# Reading a nanobody interface with frataxin

The starting design is a nanobody (VHH) modelled against a largely helical face of frataxin, an intracellular iron chaperone from Bacillus subtilis.

Target sequence: MDVFSEYLAGIADPFHRERTEEVLTWIKNKYPNLHTEIKWNQPMFTDHGTFIIGFSVSKKHLAVAPEKVTIAHVEDDIVKAGYDYTEQLIRIPWNGPVDYTLLEKMIEFNILDKADCSTFWRK

Starting nanobody: EVQLVESGGGLVQPGGSLTLSCAASGFPVSALVMAWYRQAPGKKRELVAYISVDGVILYMKSVKGRFTISRDNAKNSVYLQMNSLRAEDTAVYYCAARDLEEGSLYWGQGTLVTVSS

Predicted structure:
């Protein structure tokens, strides 16, 4: 039924699985019009065929992929949250809080900034 | 169903200020993500600022510190206070609304802002 169910079942650590499910469910509930899918073995949300936000799990953190442009726009918010990040990923430690205000900013920024985007990625 | 009407555009000198208004009808602005976009001649329409349903605000880097978005639920309106205007701010400014449950995106017809000495 849920496209993420098989992905979540594959996460061996129960705390990582629970945290990942909590985040994905929060997004589904707050943005019910976003399409959910698995690409490259990663859970993703899209809007009218364009990528909005994606996730992957690692040993130490939940990685968030919102695209490079978006990281640049919310860099101050990432720093305030205390997260490590690269140009393309934000790393949410498993044993720290999830900053849902930051997630909201990134998701809504992409929904709005990519309103006229007709490709999966920004060009 | 949702209708958006912008006003407040005009000609202003560099360093000047303008307030844009967006009057909404057909749906409460408190339930929508409200945004301002702009389109300069020959360029793609770009996001300027938005205010979420929860009141979270984001500004594009080019306008941060100079522009302020606000929402007045009682008047069902959204505003963009533009200060320290520059020639690069010259554009048609559009009010937009996104219904996150339905997924619809609504546009106003735009108001012209010209920053010129």
């Amino acid at each position: 039924m849920d496209v993420f169910s098989e992905y979540l079942a594959g996460i061996a650590d129960p705390f990582h699985r629970e945290r990942t499910e909590e985040v994905l469910t929060w997004i589904k509930n707050k943005y019910p019009n976003l399409h959910t899918e698995i690409k490259w073995n990663q859970p993703m949300f899209t809007d009218h065929g364009t990528f909005i936000i994606g996730f992957s799990v690692s040993k130490k953190h939940l990685a968030v992929a919102p695209e490079k442009v978006t990281i640049a726009h919310v860099e101050d918010d990432i720093v305030k949250a205390g997260y490590d990040y690269t140009e393309q990923l934000i790393r949410i430690p498993w044993n720290g809080p999830v900053d849902y205000t930051l997630l909201e900013k990134m998701i809504e920024f992409n929904i709005l900034d990519k309103a006229d985007c007709s490709t999966f990625w920004r060009k | 169903e949702v209708q958006l009407v912008e006003s407040g555009g005009g000609l202003v000198q560099p360093g000047g200020s303008l307030t844009l208004s967006c009057a909404a009808s057909g749906f409460p602005v408190s339930a929508l993500v409200m945004a301002w976009y702009r389109q300069a001649p020959g360029k793609k329409r770009e996001l300027v600022a938005y205010i979420s349903v929860d009141g979270v605000i984001l500004y594009m880097k080019s306008v941060k510190g100079r522009f302020t978005i606000s929402r007045d639920n009682a008047k069902n309106s959204v505003y963009l206070q533009m200060n320290s205007l520059r020639a690069e701010d010259t554009a048609v400014y559009y009010c937009a609304a996104r219904d996150l449950e339905e997924g619809s995106l609504y546009w106003g017809q735009g108001t012209l802002v010209t920053v010129s000495s």

Every structure and binding outcome here is predicted by computation, and none is measured. Numbering runs sequentially along each chain and follows no antibody scheme.

The binder's V33, A35, Y37, L47 and Y50 surround target L112, while its L47, Y50, L58 and M60 cover target F109. Around this hydrophobic patch, binder R45, D54, K64 and R98 form salt bridges with target D116, K30, D76 and D47, respectively. All swaps are made in the binder, on the best design so far, called the parent sequence.

## Y50D + D54E

Q: Is Y50D + D54E worth pursuing for binding?

A: No, it is predicted to bind far worse. In the parent's CDR2, Y50 lies against target E108, F109 and L112 and hydrogen-bonds to the target backbone, while D54 pairs with target K30. The new design has no reliable pose. Replacing an aromatic ring with a charge beside hydrophobic residues is a likely cause, though the swaps are not tested separately.

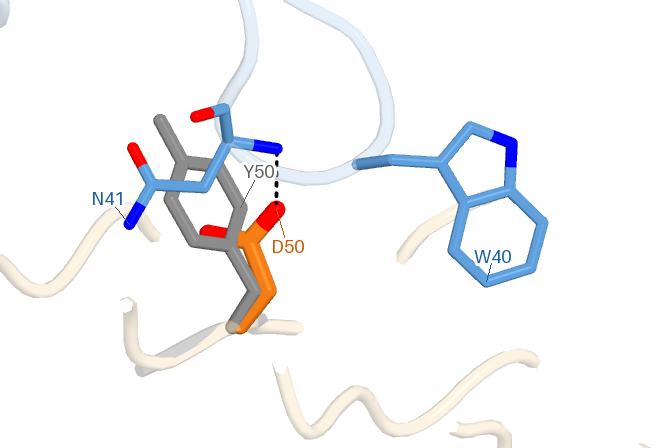
Y50D, with the old binder overlaid on the new pose, shows the old side chain in gray, the new in orange, and target W40 and N41 in blue. Dashes in these pictures mark polar contacts in a single prediction; the text counts only contacts that most of the models share.

## D54Y + I57Y

Q: Does D54Y + I57Y retain less affinity than the parent sequence?

A: Yes, its predicted affinity is far lower. Binder D54 gives up the charge that pairs with target K30, and I57, which only grazes target K105, also becomes aromatic. Two large rings may crowd CDR2, but the modelled placement is too uncertain to tell.

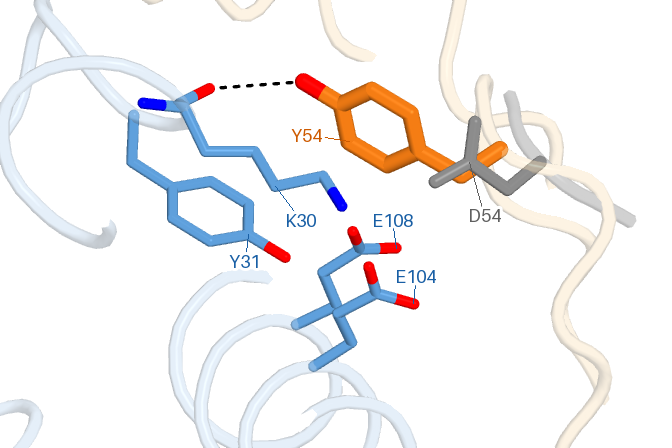
D54Y is shown with target K30, Y31, E104 and E108.

## V33I + E101I

Q: Should V33I + E101I be considered a gain-of-binding design?

A: Yes, it is predicted to gain binding. In CDR1, valine touches target L112, and the larger isoleucine reaches target E108 too. Binder position 101 in CDR3 skims target P32 and N33 both before and after. Fuller packing or removal of the charge could explain the gain. This design becomes the parent sequence.

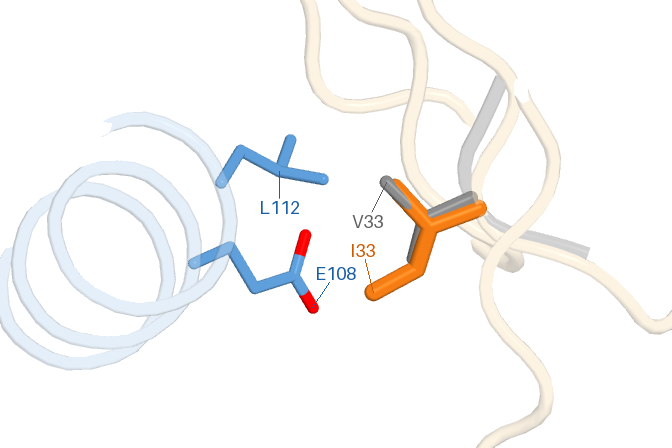
V33I is shown with target E108 and L112.

## I33V + D54T

Q: In which direction does I33V + D54T push binding?

A: Nowhere much, as predicted binding stays put. Valine lets go of target E108, and threonine trades the salt bridge with target K30 for a hydrogen bond to target E104. Binder S52 loses its own bond to that glutamate, while binder L100 gains packing on target E108 and I111. These changes may cancel, and the parent stays.

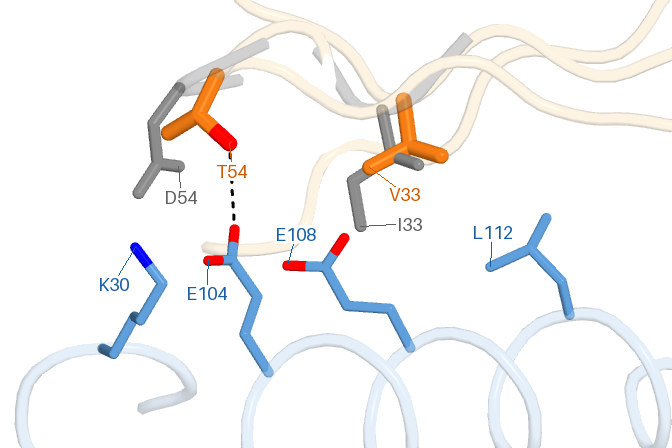
I33V and D54T appear with target K30, E104, E108 and L112.

## D54T + E102R

Q: Is D54T + E102R worth taking further for binding?

A: No, it binds worse in the model. Threonine again exchanges the bridge to target K30 for a bond to target E104, and CDR3 position 102 only brushes target N33 with either charge. Elsewhere, binder A35 and Y37 stop packing against target L112, which may account for the decline. The parent is kept.

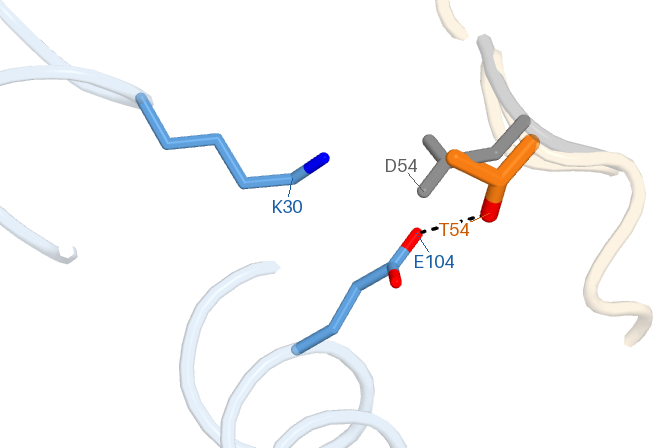
D54T is shown with target K30 and E104.

## S52A + D54T + L105F

Q: Does S52A + D54T + L105F hold less affinity than the parent sequence?

A: No, it is predicted to hold slightly more. Alanine removes the serine's hydrogen bond to target E104, but threonine supplies one and removes a negative charge beside that glutamate, at the cost of the bridge to target K30. In CDR3, leucine hardly reaches target A115, whereas phenylalanine rests on target I111, L112 and A115. That wider hydrophobic cover plausibly helps, though no swap is isolated. All three enter the parent sequence.

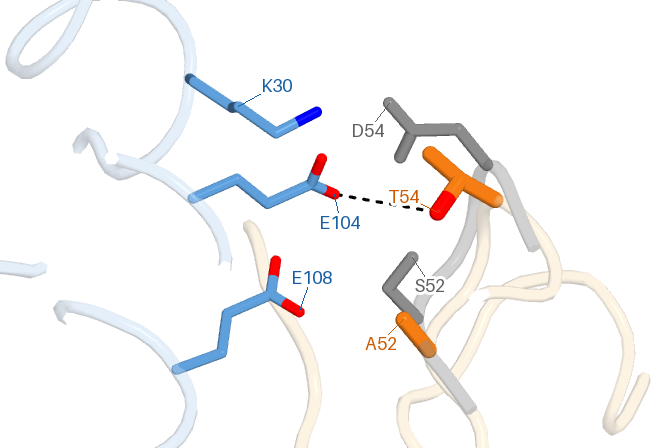
D54T and S52A appear with target K30, E104 and E108.

## T54Y + L58H

Q: Does T54Y + L58H count as a gain-of-binding design?

A: No, it is expected to lose binding. Tyrosine forfeits threonine's hydrogen bond to target E104. Farther along CDR2, leucine covers target F109, but the more polar histidine sits against target K105 instead. Binder Y50 also loses its hold on target F109, suggesting that uncovering this ring is costly. Neither swap is kept.

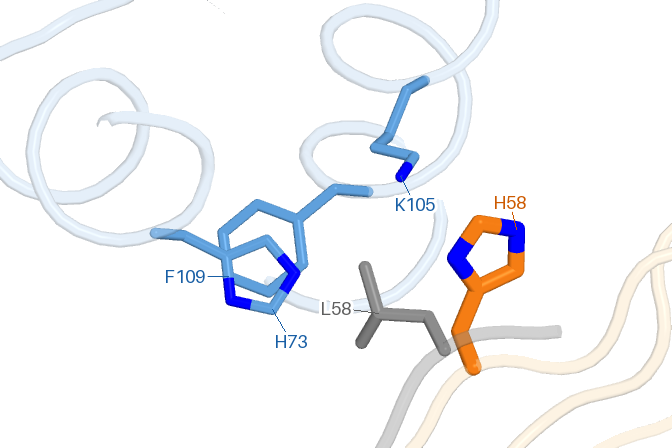
L58H is shown with target H73, K105 and F109.

## L58M + L100N

Q: Which way does L58M + L100N move binding?

A: Neither way, as computed binding is about level. Methionine meets target H73 and K105 in place of F109. In CDR3, asparagine keeps leucine's contact with target Y31, and binder R98 gains a hydrogen bond to target N33. The new contacts may offset the lost ones. The parent stands.

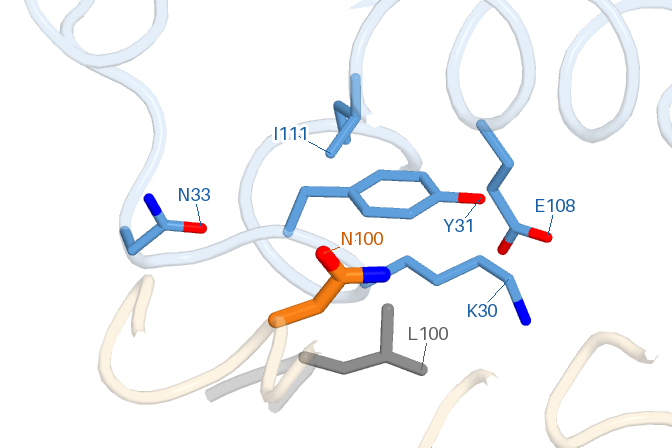
L100N is shown with target K30, Y31, N33, E108 and I111.

## L32F + V56I

Q: Is L32F + V56I worth pursuing for binding?

A: Yes, it is predicted to bind better. CDR1 position 32 makes no lasting target contact in either form, and CDR2 position 56 leans on target K105 as valine or isoleucine. Binder R98 adds packing on target L112. The swapped residues' contacts do not explain the gain, which might come from loop shape. This design becomes the parent sequence.

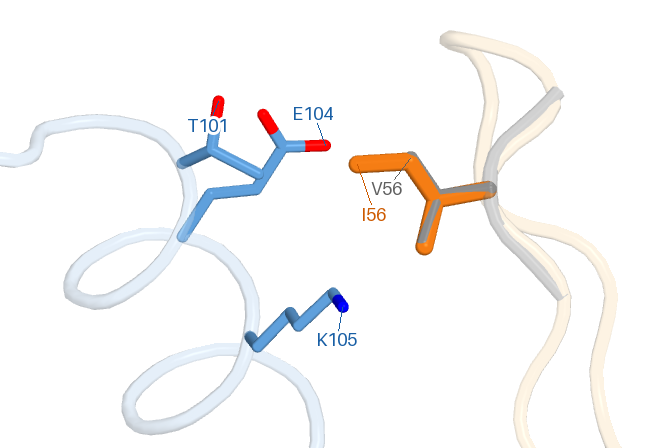
V56I is shown with target T101, E104 and K105.

## E102R + S104L

Q: Does E102R + S104L retain less affinity than the parent sequence?

A: No, modelled affinity is about the same. In CDR3, position 102 still just grazes target N33, and position 104 still lacks a steady partner. Both seem too peripheral for a charge reversal or added hydrophobicity to matter here. The parent stays.

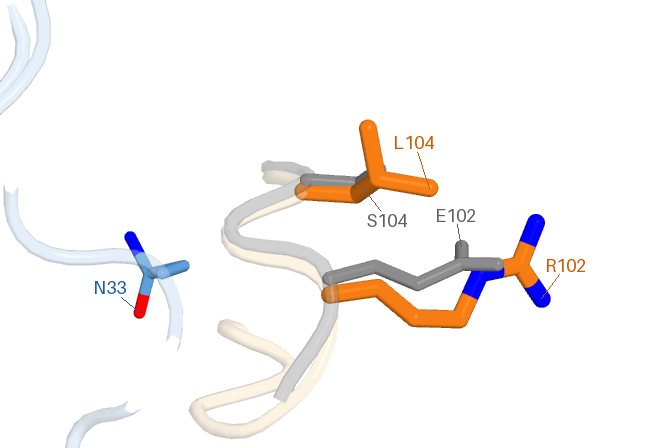
E102R and S104L appear with target N33.

## I101Y + F105M

Q: Should I101Y + F105M be considered a gain-of-binding design?

A: No, the predicted effect is neutral. Tyrosine rests on target P32 as isoleucine does in the parent. Methionine only skims target L112 and A115, giving up phenylalanine's packing on them and on target I111. The contacts leave unclear why this costs so little. Neither swap is carried forward.

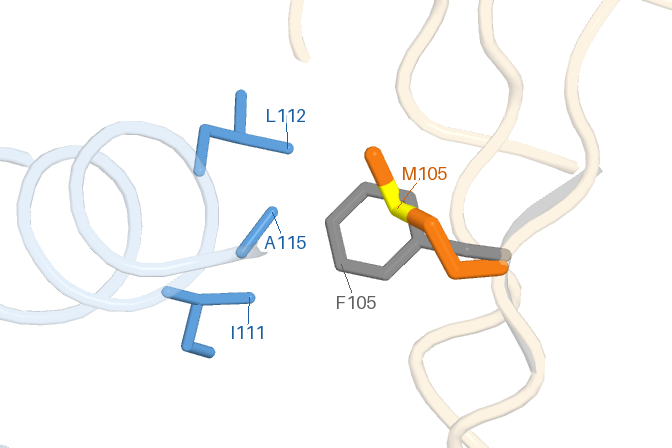
F105M is shown with target I111, L112 and A115.

## I33V + I56S

Q: In which direction does I33V + I56S push binding?

A: It stays roughly where it is in the prediction. Valine keeps target L112 but releases target E108, and the small serine leaves target K105. Binder L100 picks up target E108, perhaps compensating. The parent is unchanged.

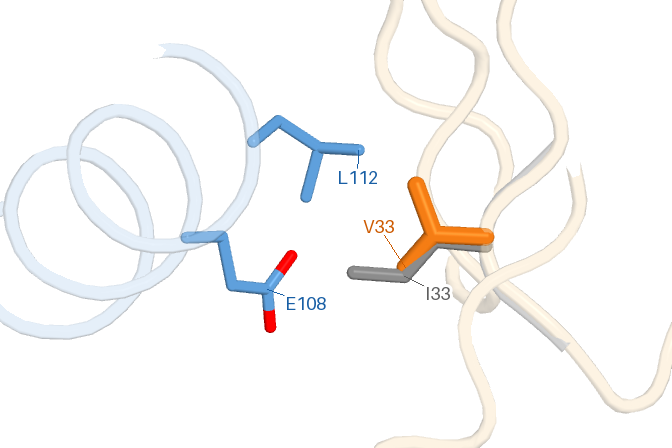
I33V is shown with target E108 and L112.

## A52S + L100N

Q: Is A52S + L100N worth following up?

A: Not for binding, which is computed to be essentially unchanged. Like alanine, serine only brushes target E104 and E108, so restoring the hydroxyl does not restore its hydrogen bond. Asparagine preserves the contact with target Y31, suggesting that this edge accepts a polar side chain. The parent is kept.

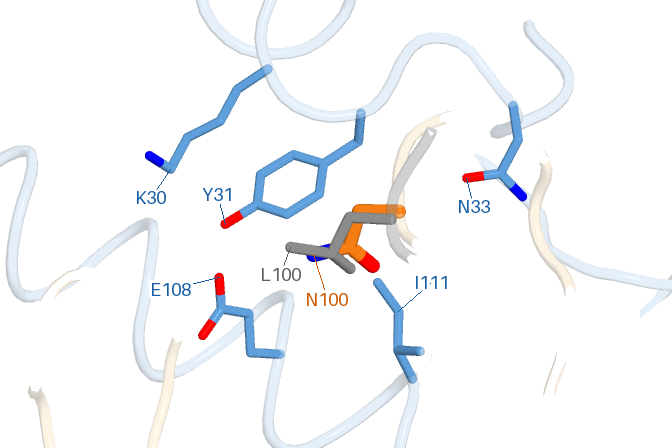
L100N appears with target K30, Y31, N33, E108 and I111.

## I56Y + R98L

Q: Does I56Y + R98L keep less affinity than the parent sequence?

A: No, it is expected to keep about as much. Tyrosine takes over isoleucine's contact with target K105. In CDR3, leucine stays on target L112 but loses arginine's salt bridge to target D47 and its packing on target I111. New backbone hydrogen bonds from binder L100, I101 and E102 to target N33 may make up the difference. The parent stands.

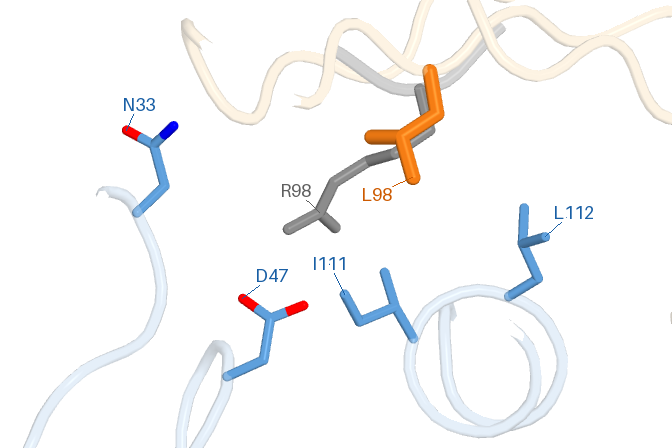
R98L is shown with target N33, D47, I111 and L112.

## Y50H + L100Y + F105I

Q: Does Y50H + L100Y + F105I count as a gain-of-binding design?

A: No, predicted binding falls sharply. In the parent, Y50 covers target E108, F109 and L112, L100 meets target Y31, and F105 spans target I111, L112 and A115. The new design cannot be placed with confidence. A smaller, more polar ring at central position 50 is a reasonable suspect, but the CDR3 swaps may contribute. None is kept.

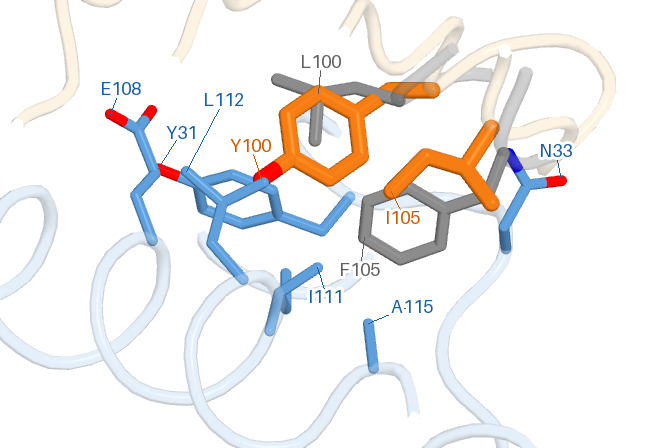
L100Y and F105I appear with target Y31, N33, E108, I111, L112 and A115.

## I56S + I101L + E102R

Q: Which way does I56S + I101L + E102R move binding?

A: Modelled binding hardly moves. Serine drops the contact with target K105, leucine replaces isoleucine against target P32, and arginine skims target N33 as glutamate does. Binder T54 also loses its bond to target E104, so these rim contacts appear dispensable here. The parent stays.

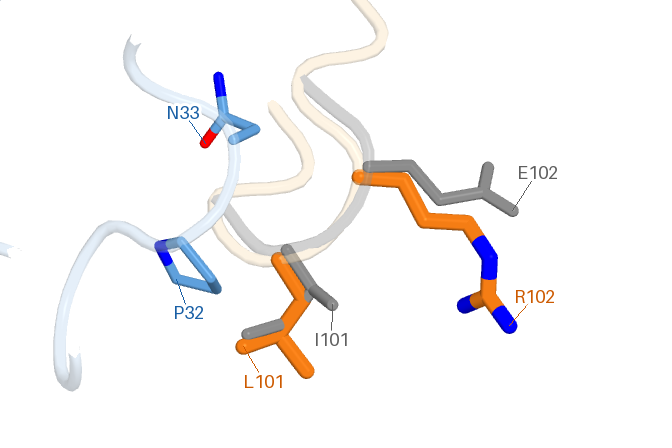
I101L and E102R appear with target P32 and N33.

## I56P + L58M

Q: Is I56P + L58M worth pursuing?

A: Not for binding, which is predicted to be about the same. Proline loses touch with target K105, while methionine keeps leucine's packing on target H73 and F109. Binder Y50 loses its contacts with target F109, and methionine's continued cover of that ring may soften the loss. The parent is retained.

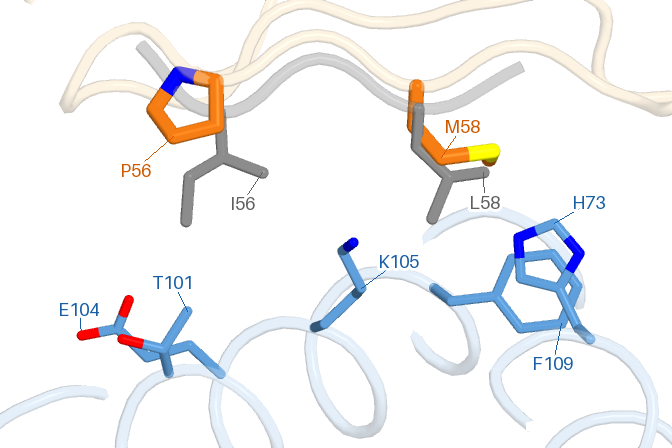
L58M and I56P appear with target H73, T101, E104, K105 and F109.

## The resulting design

The best design overall carries L32F + V33I + S52A + D54T + V56I + E101I + L105F. It is predicted to bind far better than the start, with a confidently modelled interface.

Final sequence: EVQLVESGGGLVQPGGSLTLSCAASGFPVSAFIMAWYRQAPGKKRELVAYIAVTGIILYMKSVKGRFTISRDNAKNSVYLQMNSLRAEDTAVYYCAARDLIEGSFYWGQGTLVTVSS

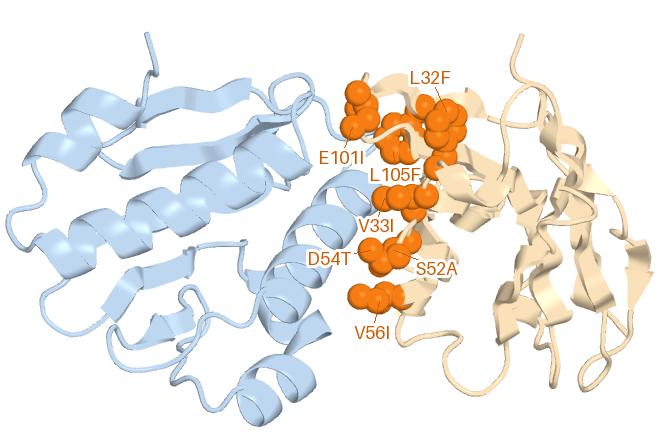
The whole final complex shows the target in pale blue and the binder in pale orange, with side chains that differ from the start as orange spheres.

## What this target wants from a binder

The predictions favor hydrophobic and aromatic cover over target F109, I111 and L112. Binder L47, Y50, L58 and M60 cover target F109, while binder I33, Y37, L47, Y50, R98 and F105 enclose target L112. Binder Y37 and Y50 also hydrogen-bond to the target backbone, a double role that suits tyrosine. Leucine or methionine serves at binder position 58.

At the rim, the favored design has threonine at binder position 54 facing target E104, although designs introducing it have mixed outcomes. Binder F32, I33, I56, I101 and F105 arrive in favorable combinations, so none earns credit alone. Binder R45 and R98 pair with target D116 and D47, though the latter bridge appears replaceable. Binder positions 33, 56, 100, 101 and 105 each accept some alternatives with little predicted change.

The predictions argue against aspartate or histidine at binder position 50, tyrosine at 54 and histidine at 58. Each is seen only alongside other swaps, but together they suggest keeping the central tyrosine, keeping the cover on target F109 nonpolar, and avoiding a bulky ring beside target K30 and E104.